A phenylalanine on one strand of the target, a DUF3303 domain-containing protein from Mycobacteriaceae, offered a binder both an aromatic ring to lie against and a backbone open to hydrogen bonding. From there the site stretched across largely nonpolar strands to a helix bearing several charges.

Target sequence: MKYVVSMNFRLNGSASENEAAAKRMLDLYAKWSPPEGSTFHQFVGRLDGGGTFAVIETDNPSDLATTTAMFGPYVDYQIYPVQDINDTVRAAQQGVAYRESVS

Starting minibinder, 75 residues: SFFLSSLELYFLVFYLFMAAAYYKSKGRMTSELYDLISELKEAVTGGESDEKIQELVRKIARVIAKIDDDDFDDQ

In silico complex, binder last:
Amino acid sequence: MKYVVSMNFRLNGSASENEAAAKRMLDLYAKWSPPEGSTFHQFVGRLDGGGTFAVIETDNPSDLATTTAMFGPYVDYQIYPVQDINDTVRAAQQGVAYRESVS
Amino acid sequence: SFFLSSLELYFLVFYLFMAAAYYKSKGRMTSELYDLISELKEAVTGGESDEKIQELVRKIARVIAKIDDDDFDDQ
């Protein structure tokens, strides 16, 4: 299944506190490896510089939860389960069929 | 004029660590990119100067641009 992962740095402290937190995050992330069996389809930066989006495909979504637990003090995550647009069209058609079947 | 702050530099480093995962997943991780990313990880964890880290960031950006150009030549 595909997930859109939003990643934004937490900037809740003073400038020096944010620098120290970012450095600590990099020390942790330098030793991290992506979970096996995940596919990284897209990685893009926001035009406003506020963060990044990634499109990750995995059959083990608990791996995403593990990653957010590891870096959560430093990175504000949002994770959206998504699908290809043709599957969304199919779901919408099934929704119409259901409503038409109910008098 | 402005210098790149340490915080801005650390964000760029994070973006490059994530970009490396992306290129690896696409099967486009060259040995040159792998070696430079490894060097960047060691520089960060070893407490190297911001100037050294920024030099590595610039080198990696050039290698990424080269990889992207080579993909157009292969198509």
């Amino acid at each position: 299944m595909k997930y859109v992962v939003s990643m934004n740095f937490r900037l809740n402290g003073s400038a020096s506190e944010n620098e120290a937190a970012a450095k600590r995050m990099l020390d942790l992330y330098a030793k991290w490896s992506p979970p096996e069996g995940s596919t990284f389809h897209q990685f893009v930066g926001r035009l406003d510089g506020g963060g990044t989006f990634a499109v990750i495909e995995t059959d083990n979504p608990s791996d995403l939860a593990t990653t957010t637990a590891m870096f959560g003090p430093y990175v504000d995550y949002q994770i959206y389960p998504v699908q290809d647009i043709n599957d969304t069209v199919r779901a919408a058609q099934q929704g119409v069929a259901y409503r038409e079947s109910v008098s | 004029s402005f210098f790149l702050s340490s915080l801005e530099l650390y964000f760029l480093v994070f973006y490059l660590f994530m970009a490396a995962a992306y290129y690896k997943s696409k099967g486009r991780m060259t040995s040159e990119l792998y070696d430079l990313i490894s060097e960047l990880k060691e520089a960060v964890t070893g407490g190297e100067s911001d100037e050294k880290i920024q030099e590595l960031v610039r080198k990696i950006a050039r290698v990424i641009a080269k990889i992207d150009d080579d993909d157009f030549d292969d198509q």

All structures and binding effects described here were computed, not measured.

The binder's first helix ran along the site, with its Ala21, Tyr22 and Ser25 near that phenylalanine, target Phe40. Its second helix reached the target's helix through Lys41 and Val44. Each step made one mutation in the parent, the best binder design up to that point.

## Step 1: Ser25→Asp

Ser25→Asp gave a predicted loss and was dropped. Like serine, aspartate hydrogen-bonded to the backbone of target Phe40, and it also touched target Thr39. New hydrogen bonds appeared elsewhere, while binder Tyr22 lost target His41. The cost of partly burying a charge may have outweighed the additions.

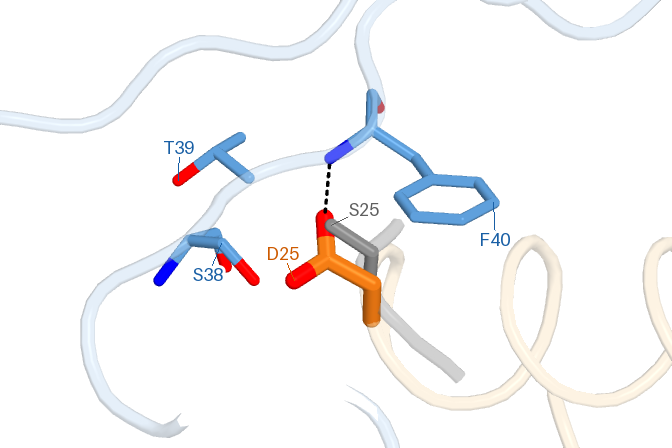
Ser25→Asp beside target Ser38, Thr39 and Phe40, with the old side chain gray, the new one orange and target residues blue. Each close-up shows one of several predicted models, with close polar atoms joined by dashes; the text follows the consensus of the predictions, so the two can differ.

## Step 2: Lys26→Thr

Predicted binding was essentially unchanged by Lys26→Thr, so the parent stayed. Lysine only grazed target Phe40 and His41, and threonine grazed Phe40, suggesting that little was at stake here.

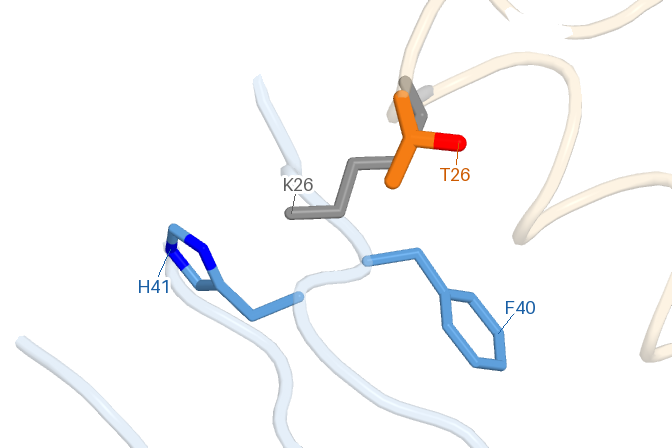
Lys26→Thr with target Phe40 and His41.

## Step 3: Lys41→Trp

Lys41→Trp caused a large predicted loss and was rejected. Lysine had rested against target Ala30, whereas the variant could not be placed reliably. The rigid indole may have been too bulky, though there were no dependable contacts to confirm this.

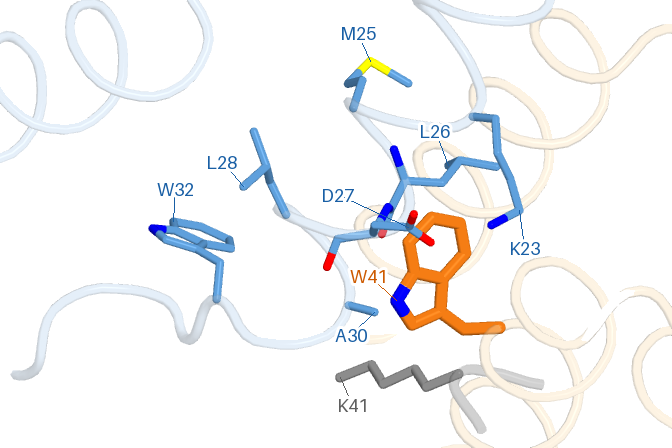
Lys41→Trp overlaid on the parent's pose, near target Leu26, Asp27, Ala30 and Trp32.

## Step 4: Val44→Ile

Val44→Ile made no clear predicted difference and was not kept. The binder's backbone still hydrogen-bonded to target Lys23, and isoleucine stayed against target Leu26, although packing with Lys23 lapsed. One branched, nonpolar side chain apparently served as well as the other.

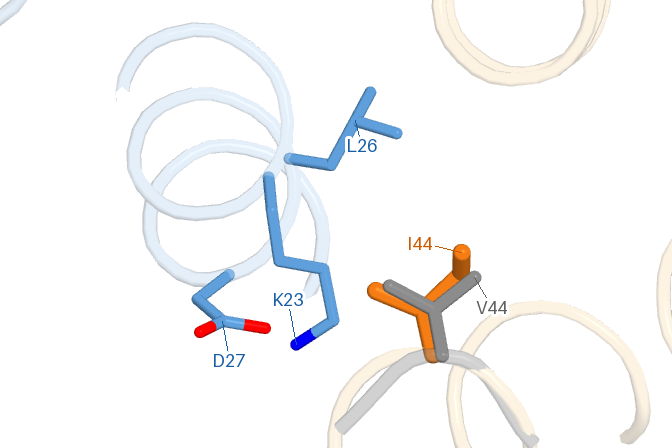
Val44→Ile with target Lys23, Leu26 and Asp27.

## Step 5: Tyr22→Asp

The Tyr22→Asp variant was a poorer predicted binder, so tyrosine stayed. Its ring had lain along target Phe40, His41, Gln42 and Phe43, while the short aspartate hardly reached Phe40. Binder Met18 also lost contacts, and binder Ser25 its hydrogen bond, suggesting that the ring helped seat its neighbours.

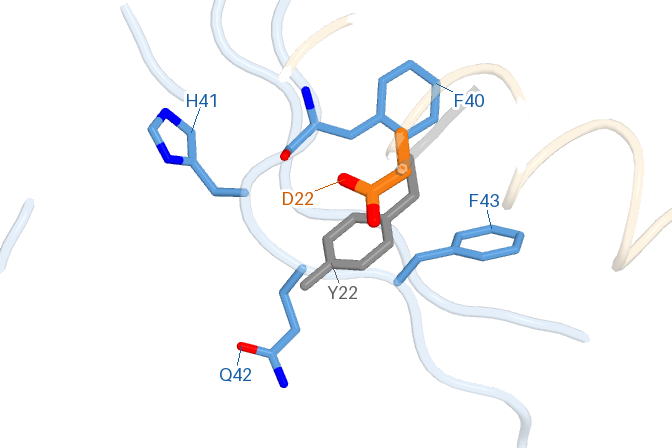
Tyr22→Asp beside target Phe40, His41, Gln42 and Phe43.

## Step 6: Ala21→His

Ala21→His brought a predicted gain and was carried forward. Alanine had touched only target Phe40. Histidine kept that contact and extended to Trp32 and Pro34 in a target loop. Its flat ring probably covered surface that a methyl group could not reach.

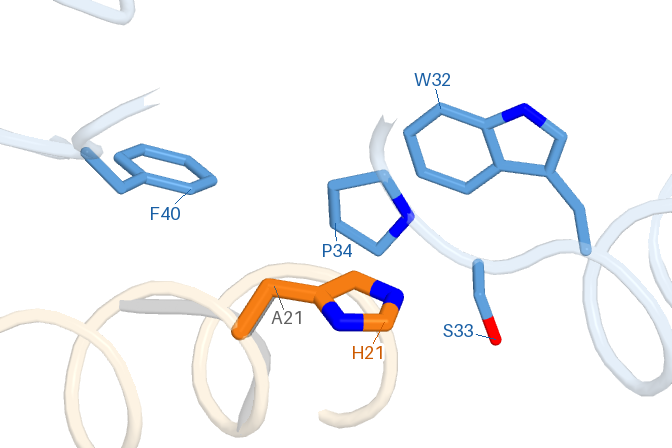
Ala21→His with target Trp32, Ser33, Pro34 and Phe40.

## Step 7: Phe11→Gln

A large predicted loss followed Phe11→Gln, which was discarded. Glutamine still touched target Phe9, but a polar amide was probably a poor substitute for a ring against that aromatic surface. Contacts also shifted elsewhere: some formed, while binder Ala19 lost target Phe43 and binder Val44 lost target Lys23.

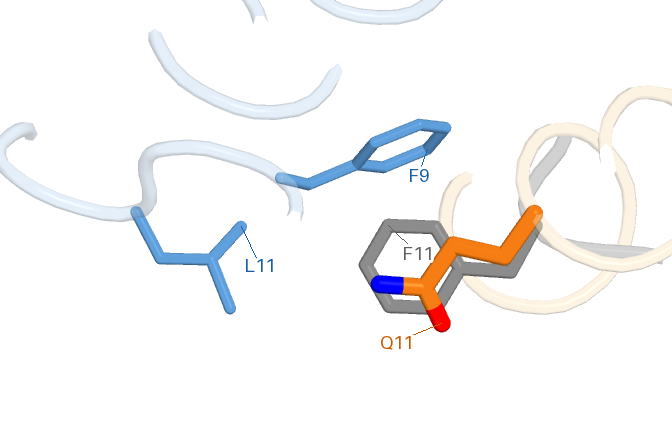
Phe11→Gln next to target Phe9 and Leu11.

## Step 8: Tyr15→Thr

Tyr15→Thr made a much poorer predicted binder and was dropped. Tyrosine had lain against target Thr52, and the variant had no trustworthy placement. Threonine's shorter reach and lower helix propensity were possible causes, but contacts could not settle the matter.

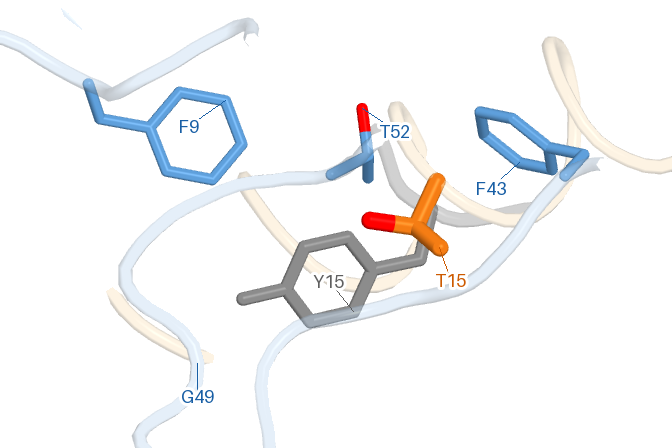
Tyr15→Thr with target Phe9, Phe43, Gly49 and Thr52.

## Step 9: Lys26→Asn

With Lys26→Asn, predicted binding held about level, and lysine was retained. Asparagine replaced glancing contacts with a hydrogen bond to the backbone of target Phe40. At an interface rim, such a bond may do little more than replace one with water.

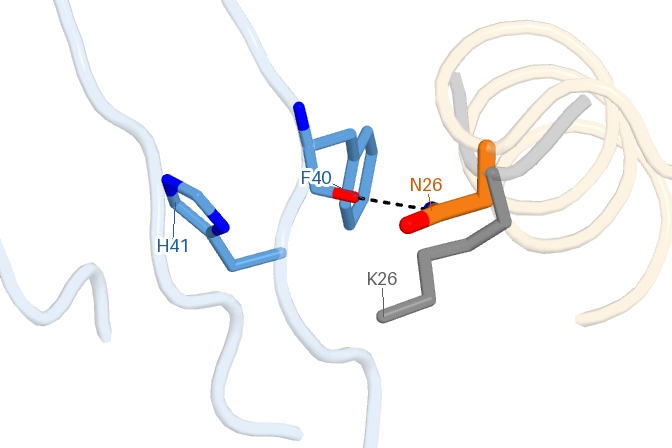
Lys26→Asn near target Phe40 and His41.

## Step 10: Phe14→Trp

Phe14→Trp produced a better predicted binder, which became the parent. Tryptophan kept the contacts with target Phe9, Met25 and Tyr29 and added target Met7, Leu26 and Thr52. The larger ring system seemed to fill the mostly nonpolar space between the target's helix and strands more completely.

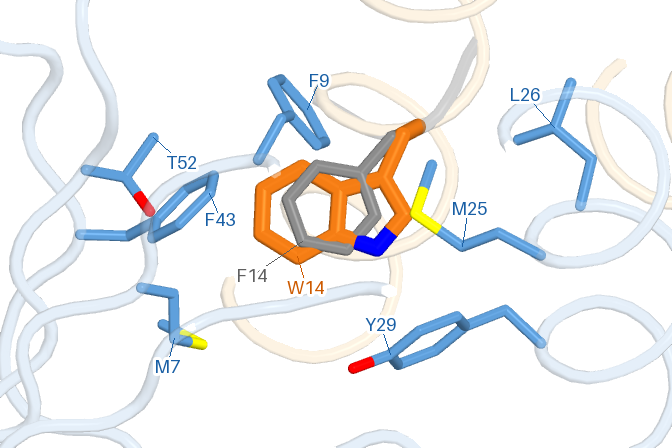
Phe14→Trp among target Met7, Phe9, Met25, Leu26, Tyr29 and Thr52.

## Step 11: Val13→Phe

Val13→Phe led to a large predicted loss and was rejected. Phenylalanine met only target Leu26, as valine had. Meanwhile binder Phe17 lost that leucine, binder His21 lost target Trp32, and binder Val44 lost its hydrogen bond. The extra bulk may have wedged the surfaces apart.

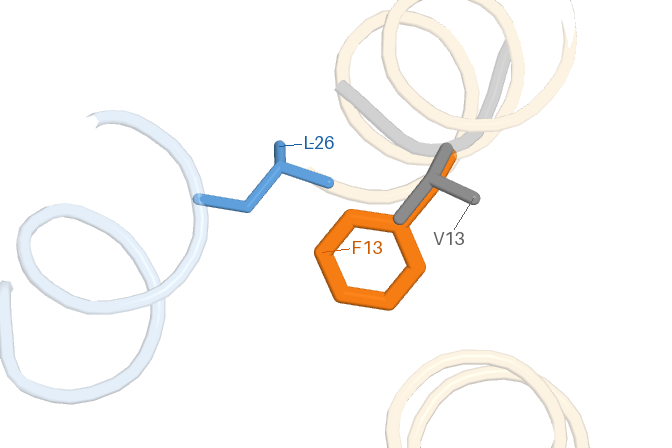
Val13→Phe beside target Leu26.

## Step 12: Phe17→Tyr

The prediction for Phe17→Tyr roughly matched the parent's, so phenylalanine stayed. Both rings touched target Leu26, Tyr29 and Ala30, suggesting that the ring mattered more than the hydroxyl. A new hydrogen bond from binder Thr45 to target Asp27 brought no evident benefit.

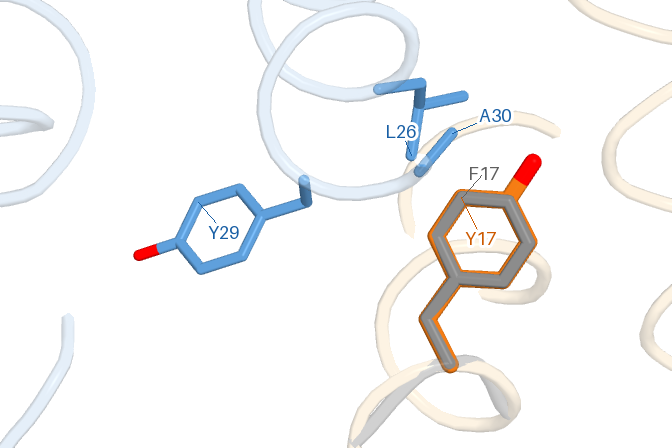
Phe17→Tyr with target Leu26, Tyr29 and Ala30.

## Step 13: Met18→Gln

Met18→Gln yielded a far poorer predicted binder and was discarded. Methionine had nestled among target Tyr29, Trp32, Phe40 and Phe43. Glutamine reached target Met7 but gave up Trp32 and Phe40, and binder Trp14 and Tyr15 shifted their contacts. Since the two side chains are similar in size, polarity in an aromatic pocket was the likelier problem.

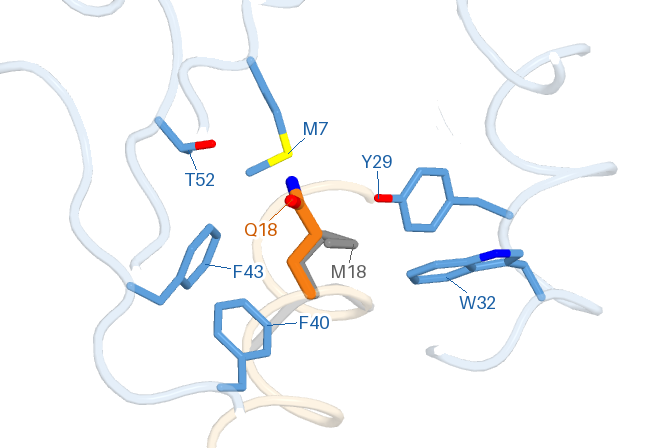
Met18→Gln among target Met7, Tyr29, Trp32, Phe40 and Phe43.

## Step 14: Thr45→Val

Thr45→Val was predicted to be about neutral and was not adopted. Both residues merely brushed target Asp27 and Ala30, so exchanging a hydroxyl for a methyl probably altered little at the interface.

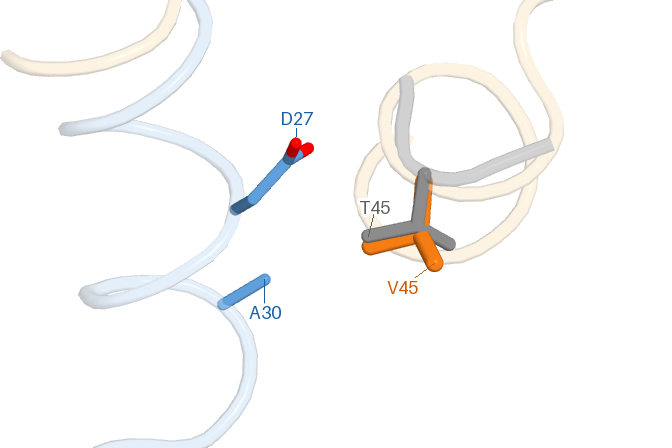
Thr45→Val near target Asp27 and Ala30.

## Step 15: Tyr10→Glu

Tyr10→Glu resulted in a predicted loss, leaving the parent in place. Glutamate kept tyrosine's contacts with target Ala22, Lys23 and Leu26 and formed a salt bridge with Lys23, but it sat near the negative target Glu19. Binder Val44 also lost its hold on Lys23. Repulsion and the missing ring may have outweighed both the salt bridge and new hydrogen bonds elsewhere.

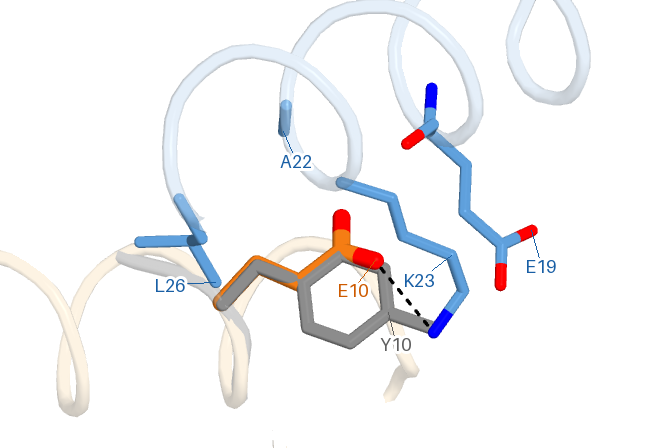
Tyr10→Glu with target Glu19, Ala22, Lys23 and Leu26.

## Step 16: Val44→Tyr

The Val44→Tyr variant was a poorer predicted binder and was set aside. Tyrosine stayed against target Leu26 and hydrogen-bonded to target Asp27 and the backbone of target Lys23. However, valine's packing with Lys23 disappeared, binder Phe17 lost target Tyr29, and binder Lys41 lost target Ala30. Unlike isoleucine, the ring was perhaps large enough to disturb its neighbours.

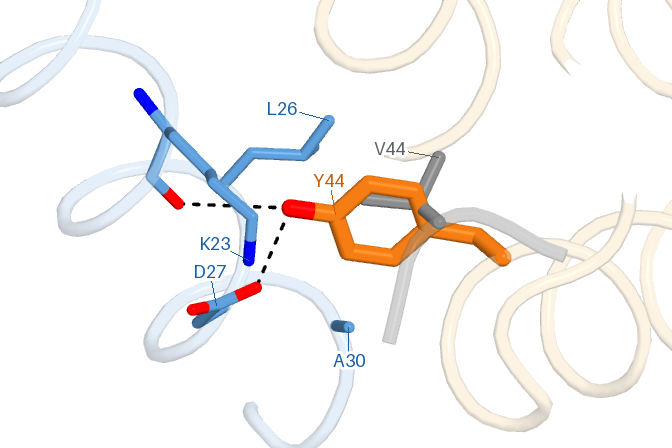
Val44→Tyr beside target Lys23, Leu26, Asp27 and Ala30.

## The resulting design

The best design carried Ala21→His and Phe14→Trp. It was a far better predicted binder than the start, with a confidently modelled interface.

Final sequence: SFFLSSLELYFLVWYLFMAAHYYKSKGRMTSELYDLISELKEAVTGGESDEKIQELVRKIARVIAKIDDDDFDDQ

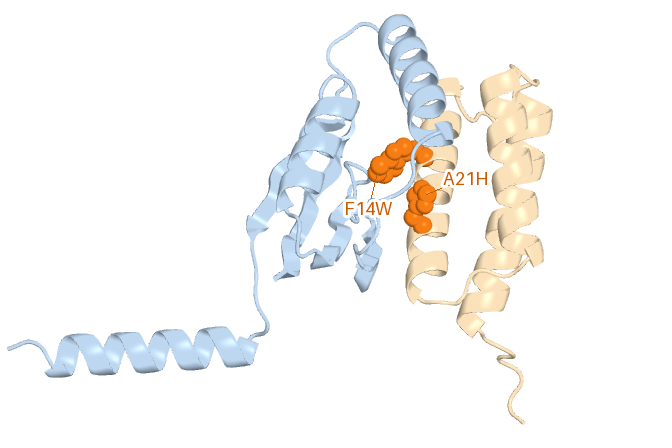
The whole final complex, with the target pale blue, the binder pale orange, and binder Trp14 and His21 as orange spheres.

The predictions favored a largely aromatic, nonpolar face on the binder's first helix. At its centre, they preferred tryptophan at position 14, between the target's helix and strands, and nonpolar methionine at 18, among the target's aromatic rings. Histidine at binder position 21 did better than alanine, reaching target Trp32 and Pro34. The rings at binder positions 10, 11, 15 and 22 each outperformed the polar or charged replacement tried, while 17 accepted phenylalanine or tyrosine.

Around that core, the predictions favored compact binder residues: valine at 13, valine or isoleucine at 44, and serine at 25 beside the backbone of target Phe40. Binder positions 26 and 45 tolerated the changes tried without benefit. The choices to avoid in the binder were bulky rings at 13, 41 and 44, glutamine at 11 and 18, threonine at 15, and negative charges at 10, 22 and 25, even where the change brought a new hydrogen bond or salt bridge.